# Reading the interface between a minibinder and a DUF2199 protein

The target, a bacterial DUF2199 domain-containing protein: MAHERCEQCGNQTPPWDTIHCGSGDGHYELLCTSCFNARIAESAGFTDFENVRLDPIQLIDCEGDAHQFHFQLRLLGARIALDGFELQGELPAGYRFQLIGEADDDVFVLLGRLIEKIRRALSFRHVDFRERRIIDSMVRGRIEWDESQPGHLPLVVVDGKEVLWDDLGRMLMSMEGWQFRLEIADPSDEL

The starting 63-residue minibinder: MPDDRRLELNGVYARVVPAPDPGYAYLDVRIDEGDRVIFDRRKSDRRRVGWLFALLLAIARRR

This is the structural model for those sequences.
Amino acid sequence: MAHERCEQCGNQTPPWDTIHCGSGDGHYELLCTSCFNARIAESAGFTDFENVRLDPIQLIDCEGDAHQFHFQLRLLGARIALDGFELQGELPAGYRFQLIGEADDDVFVLLGRLIEKIRRALSFRHVDFRERRIIDSMVRGRIEWDESQPGHLPLVVVDGKEVLWDDLGRMLMSMEGWQFRLEIADPSDEL
Amino acid sequence: MPDDRRLELNGVYARVVPAPDPGYAYLDVRIDEGDRVIFDRRKSDRRRVGWLFALLLAIARRR
């Protein structure tokens, strides 16, 4: 499963970097993200897009634990998106962060901003997972599809760990009668 | 429940279409950029499709 090759460049492509690109006739071509970006840039006439590959990095969180982040650069119309994420096996899991830029932005400047966003998130701890408790009445995370409850309830990812909706609810029971404000921001914003 | 989310906002169109393979979905994307139309269809695991859908919504809101 980890041995697929990009049909354009021939390189072995990890599953997190694959795109199955179709043209509507039921046939799908497997491309790495770089080759897919190049096709979009060519078809759209973008000449200022830097289609670089970015090596993973290691960052240390506030508890001293190491986290390895992989990056993916995607061209989406006149915009680019830069993702930074952890893996479990060969699939994204854990922390994930995104920034949106312009197609002609300096990708390494955008990467620097993404790394600072990651470092800030790694400086927080919101849940004591041993005690299953919200530490300081503050939770930052992201909302995700829960495959165990498809189309019903989401899960959230807090401190890089999946929290099922029901488990979040159980944590909130200790805060009965307290007030909250729910703020939801798009993937490229900061909370 | 199948993931059938869709978006049409500020020249960005996206539609999640269920795929027969368990845990996969199709994502149709169309982006209007002036006189040009960028269109693709891709198949990926549902989590990555969801992440791309969220990016497209954020892009659409910025236009």
């Amino acid at each position: 499963m980890a041995h697929e090759r990009c049909e354009q460049c021939g390189n072995q492509t990890p599953p997190w970097d694959t795109i199955h690109c179709g043209s509507g006739d039921g046939h799908y071509e497997l491309l790495c993200t770089s080759c897919f970006n190049a096709r979009i840039a060519e078809s759209a006439g973008f000449t200022d897009f830097e289609n670089v590959r970015l090596d993973p990095i290691q960052l240390i969180d506030c508890e001293g634990d190491a986290h390895q982040f992989h990056f993916q650069l995607r061209l989406l119309g006149a915009r680019i998106a830069l993702d930074g994420f952890e893996l479990q096996g060969e699939l994204p899991a854990g922390y994930r962060f995104q920034l949106i830029g312009e197609a002609d932005d300096d990708v390494f400047v955008l990467l620097g901003r993404l790394i600072e966003k990651i470092r800030r998130a790694l400086s927080f701890r919101h849940v004591d997972f041993r005690e299953r408790r919200i530490i300081d009445s503050m939770v930052r995370g992201r909302i995700e599809w829960d495959e165990s409850q498809p189309g019903h309830l989401p899960l959230v990812v807090v401190d890089g760990k999946e929290v099922l909706w029901d488990d979040l609810g159980r944590m909130l029971m200790s805060m009965e009668g307290w007030q909250f404000r729910l703020e939801i921001a798009d993937p490229s914003d900061e909370l | 429940m199948p993931d059938d989310r869709r978006l049409e906002l500020n020249g960005v169109y996206a539609r999640v279409v269920p795929a027969p393979d368990p845990g996969y979905a199709y994502l149709d994307v169309r982006i209007d950029e002036g006189d040009r139309v960028i269109f693709d269809r891709r198949k990926s695991d549902r989590r990555r499709v969801g992440w791309l859908f969220a990016l497209l919504l954020a892009i659409a809101r910025r236009r």

The binder's strand 4 runs along target H20 and G22, while its helix lies across a sheet bearing target R74, A81, R96, Q98 and I100. All structures and binding outcomes here come from prediction, with nothing measured. Each mutant is compared with the reference, meaning the best design so far.

## The helix and neighboring strands

Swapped into the reference, R47→F, near the start of the helix, is predicted to impair binding. The arginine forms salt bridges with target E144 and E162, whereas phenylalanine lies against target L91 and P92. Binder D3 and R46 also lose touch with target W145, so the new packing apparently cannot repay the losses.

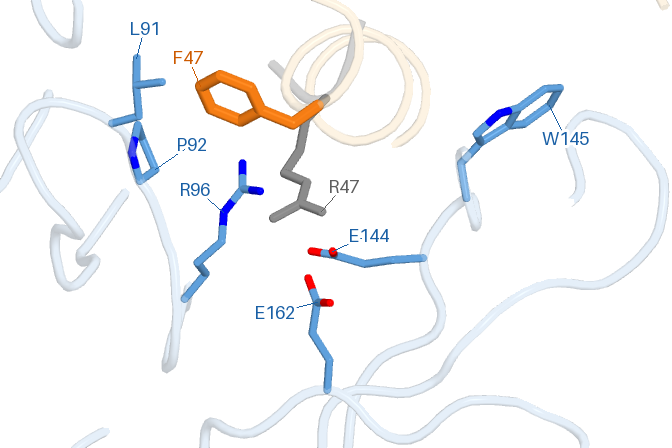
R47→F near target E144, E162, L91 and P92, with the old side chain gray, the new one orange and target residues blue. Each close-up shows one of several predicted models, with close polar atoms joined by dashes; the text goes by what most predictions agree on, which may be fewer bonds.

Predicted binding after I38→F/I59→Y is sharply reduced. In the reference, I38 on strand 4 meets target I40 and A44, and I59 on the helix meets target L76, R79 and I100. The rings may be too bulky, but the mutant has no reliable pose and neither swap can be singled out.

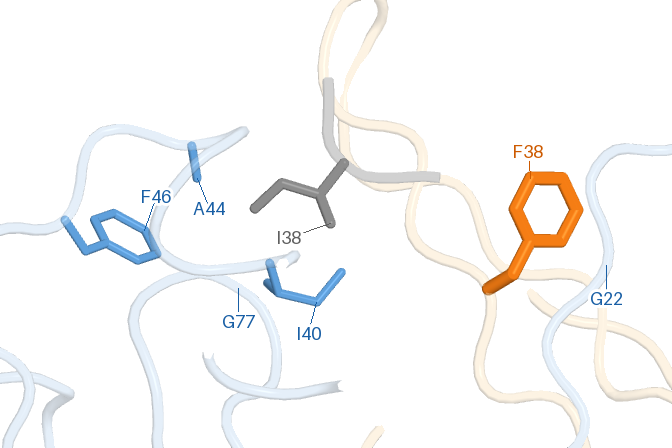
I38→F laid onto the earlier pose, near target I40, A44 and F46.

I31→E/R48→K is a strongly affinity-reducing change in the model. I31 on strand 3 normally touches target L76 and G77, while R48 on the helix hydrogen-bonds to the backbone of target P15 and T18. A charge beside leucine could be costly, though no dependable complex emerges to show it.

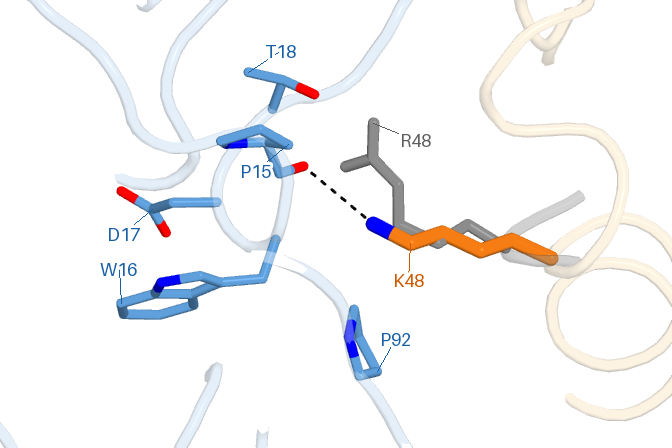
R48→K beside target P15, W16 and T18.

Introducing D3→W/R46→Q is expected to weaken binding severely. Both original residues, in the N-terminal loop and the helix respectively, rest against target W145. That shared contact may be disturbed, but the mutant's placement is too uncertain to tell.

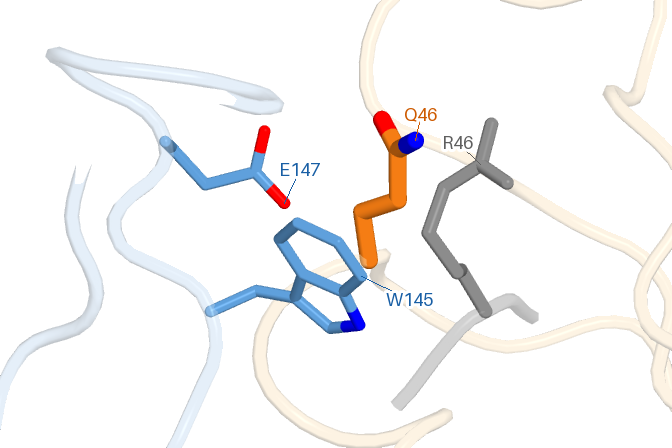
R46→Q beside target W145 and E147.

Modelled binding after R48→N is essentially unchanged, and the swap is not kept. The shorter asparagine gives up the backbone hydrogen bonds to target P15 and T18 and only grazes target R74 and R96. Those bonds therefore look dispensable.

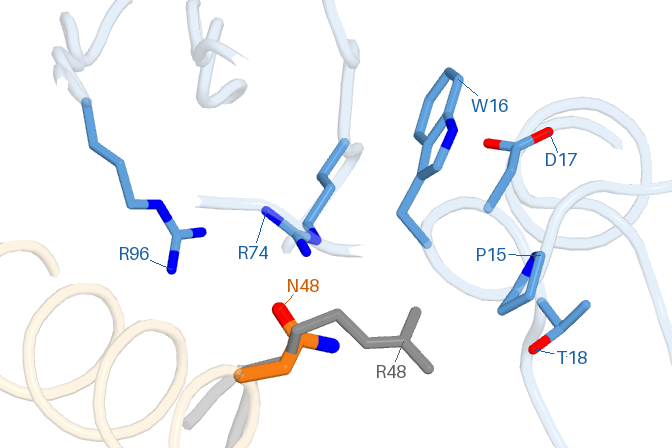
R48→N with target P15, T18, R74 and R96.

L55→K, in mid-helix, is computed to reduce affinity. Leucine sits among target L76, A81, Q98 and I100. Lysine gains a salt bridge to target D83, but loses I100 and brings its charge close to target R74, which probably outweighs the gain.

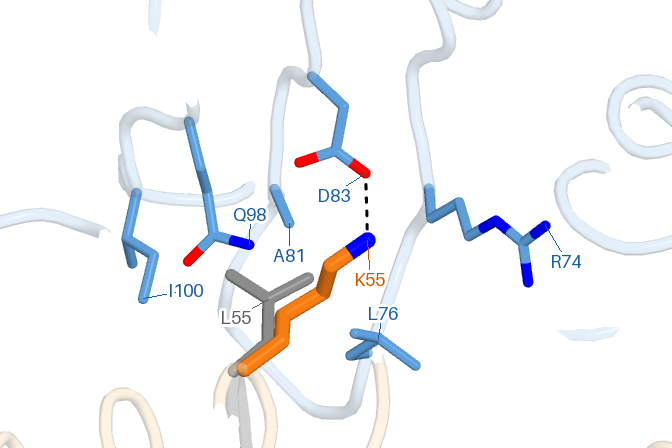
L55→K among target R74, L76, D83 and I100.

Placed in the reference, R47→Q impairs predicted binding. Glutamine hydrogen-bonds to target E144 but cannot form either of arginine's salt bridges, and the pose shifts. Together with the phenylalanine result, this suggests the acidic patch prefers a positive partner.

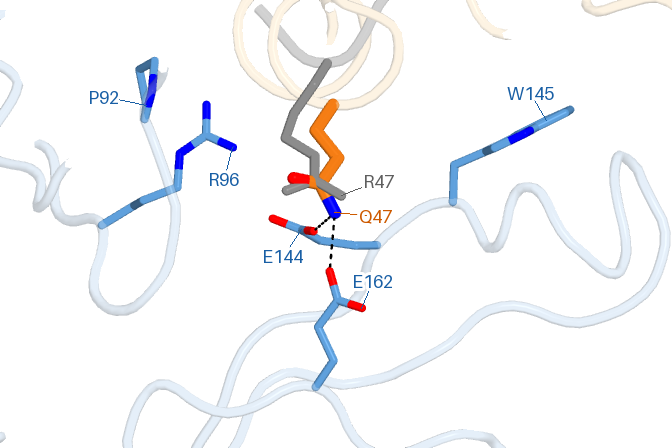
R47→Q near target E144, W145 and E162.

Binding after K43→T/L52→R is expected to drop. K43 on strand 4 pairs its backbone with target H20 and touches target Y28, while L52 on the helix just brushes target R74 and L76. An arginine might repel R74, but without a trustworthy pose that remains a guess.

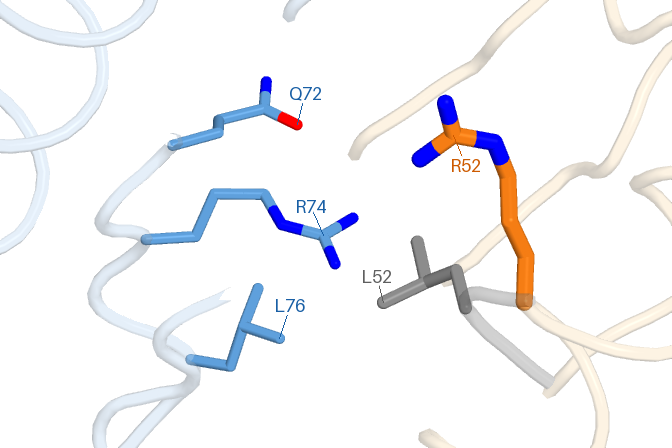
L52→R near target Q72, R74 and L76.

R48→V/L55→F comes out as a large loss of predicted affinity. Valine cannot make arginine's side-chain hydrogen bonds, and phenylalanine may crowd the leucine's site by target A81 and I100. The model cannot place this mutant with confidence, and the blame cannot be divided.

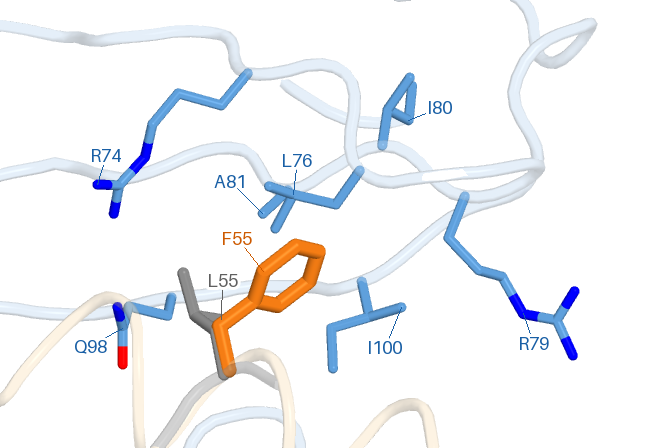
L55→F laid onto the earlier pose, among target L76, A81, Q98 and I100.

Swapped into the helix, A54→L weakens modelled binding. Alanine rests on target P187, while leucine finds no stable partner. The binder shifts and its E33 loses the hydrogen bond to the backbone of target A78, suggesting little room for a larger residue at 54.

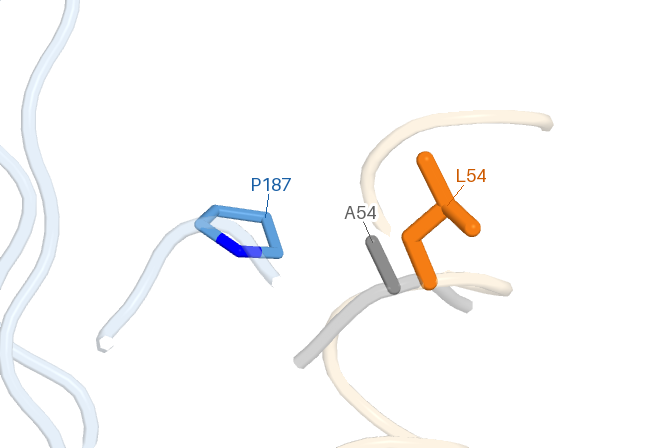
A54→L beside target P187.

Predicted binding after R48→N/L52→D is improved, and this mutant replaces the starting design as the reference. N48 hydrogen-bonds to target R96, and D52 turns a glancing contact into a salt bridge with target R74. The gain comes even though D52 nears the like-charged target D83 and binder R47 loses target E144. Since R48→N alone is neutral, the aspartate probably drives it, by itself or together with N48.

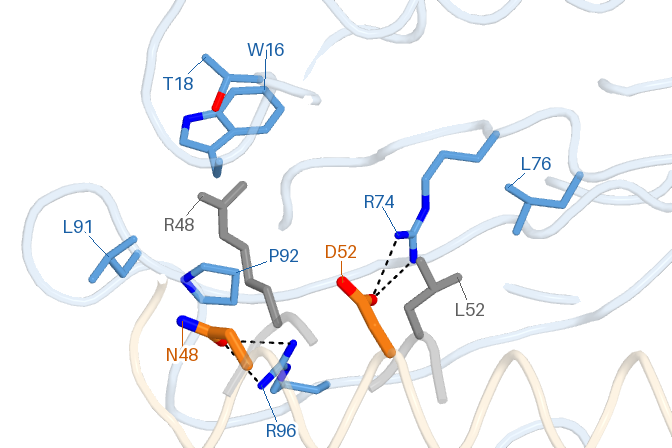
R48→N/L52→D with target R74, P92 and R96.

On this new reference, L55→Y is predicted to reduce affinity greatly. Tyrosine keeps target L76 and Q98 and reaches target R74, but loses A81 and I100. As with lysine, a longer, more polar side chain seems a poor fit for this largely nonpolar spot.

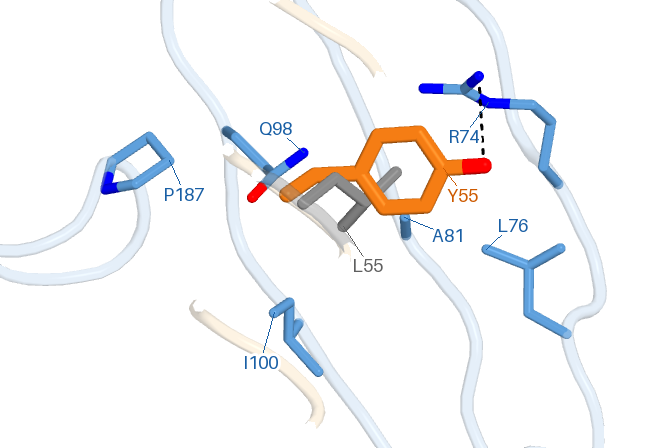
L55→Y among target R74, L76, A81 and I100.

## Strand 4 and the rim of the site

Swapping in F39→T on strand 4 impairs computed binding. The phenylalanine covers target G22 and S23, whereas threonine makes no lasting contact. Glycine leaves the backbone exposed, and a small polar residue probably covers it poorly.

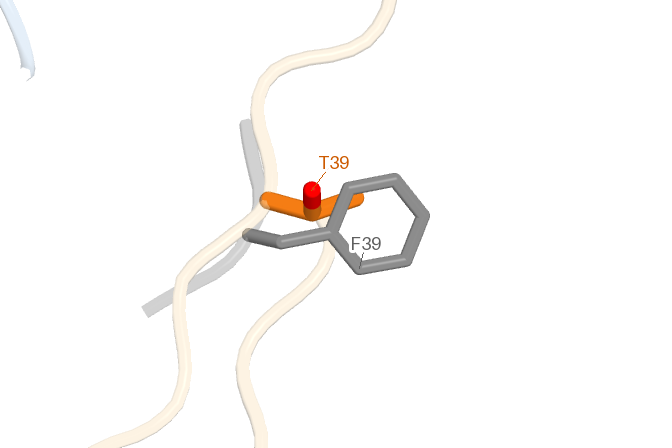
F39→T with the old binder laid onto the new pose and no target residue close enough to draw.

Expected binding after D3→V is about the same, so D3 stays. Either residue touches target W145 from the N-terminal loop, which suggests that the charge matters little here.

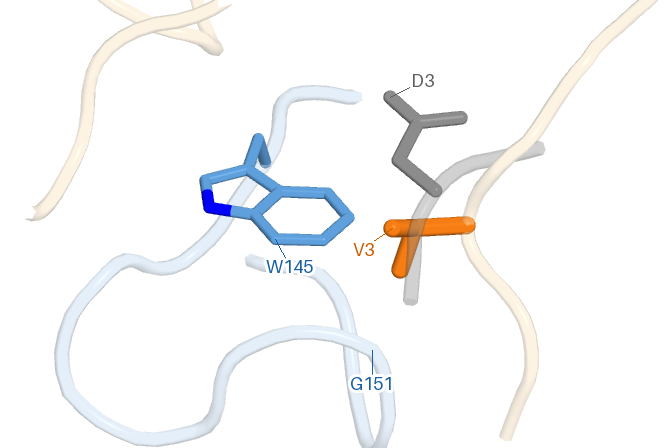
D3→V near target W145 and G151.

A54→V is an affinity-reducing swap in the model. Valine still meets target P187, and binder E33 loses target F46, so the contacts explain little. With leucine also disfavored, space may be tight, and valine is a poorer helix former than alanine.

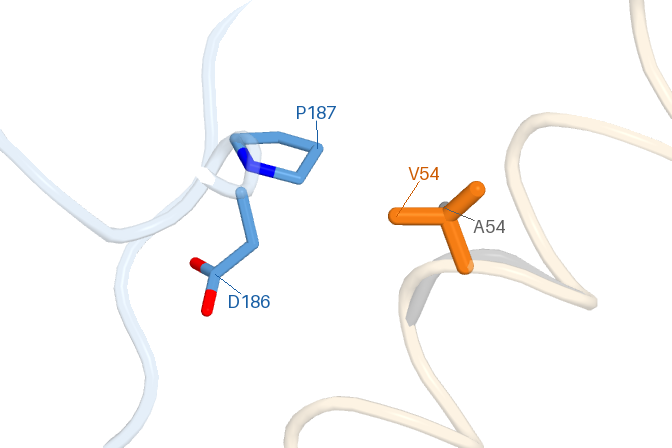
A54→V beside target D186 and P187.

Put into the reference, F39→I leaves predicted binding much as it is and is not carried forward. Isoleucine keeps contact with target G22 and pairs backbones with it. Set against threonine, this implies that a sizeable hydrophobic group is enough, with no need for a ring.

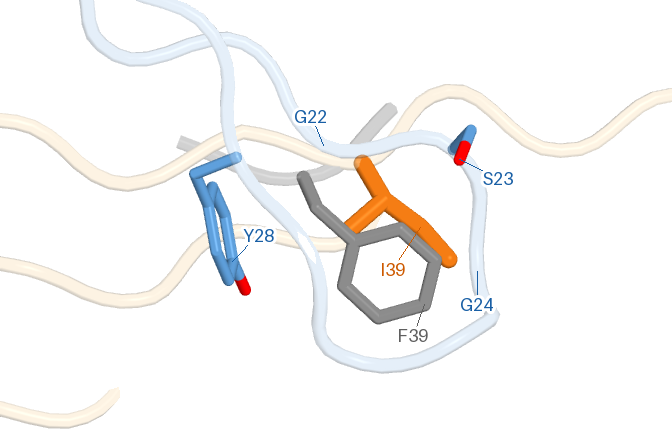
F39→I near target G22, S23 and G24.

Modelled binding after D40→Y, also on strand 4, is improved, making this the new reference. The aspartate only skims target I19 and H20, while tyrosine settles against target I19, F36 and L76, plausibly filling a hydrophobic gap. Binder R42 also gains hydrogen bonds to the backbone of target W16 and T18, although a few packing contacts elsewhere are lost.

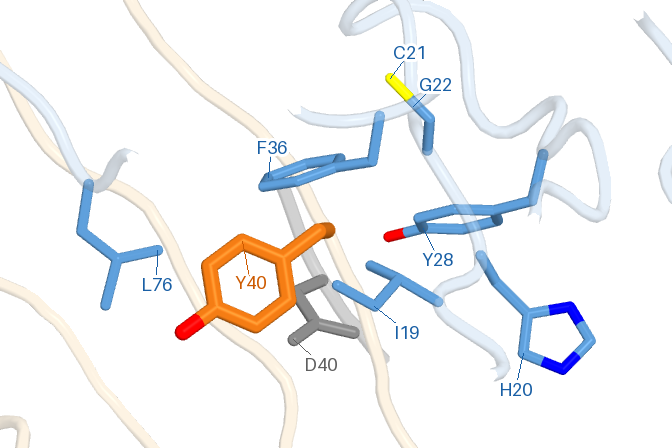
D40→Y among target I19, H20, F36 and L76.

## The interface as a whole

The best design carries D40→Y/R48→N/L52→D. It is predicted to bind far better than the start, with a confidently modelled interface.

Its sequence: MPDDRRLELNGVYARVVPAPDPGYAYLDVRIDEGDRVIFYRRKSDRRNVGWDFALLLAIARRR

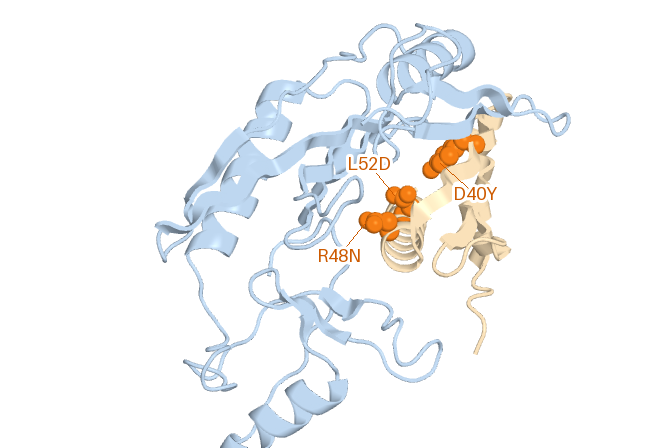
The final complex, with the target pale blue, the binder pale orange and the side chains of D40→Y/R48→N/L52→D as orange spheres.

The predictions favor a strand that pairs with target H20 and G22, here through binder residues 41 and 39. On it they prefer phenylalanine or isoleucine at 39, and tyrosine at 40 to cover target I19, F36 and L76.

On the helix, they favor arginine at 47 by target E144 and E162, and aspartate at 52 facing target R74, tested together with asparagine at 48. Alanine at 54 and leucine at 55 outperform every replacement tried. Binder W51 lies across target R96, F97 and Q98, and binder R62 forms salt bridges with target D186 and D189, though neither position is tested.

The changes the predictions disfavor are neutralizing 47, enlarging 54, placing a charged or bulky residue at 55, and making 39 small and polar. Binder I31, I38, R46 and I59 are changed only in double mutants that fare badly, so keeping them is the cautious choice.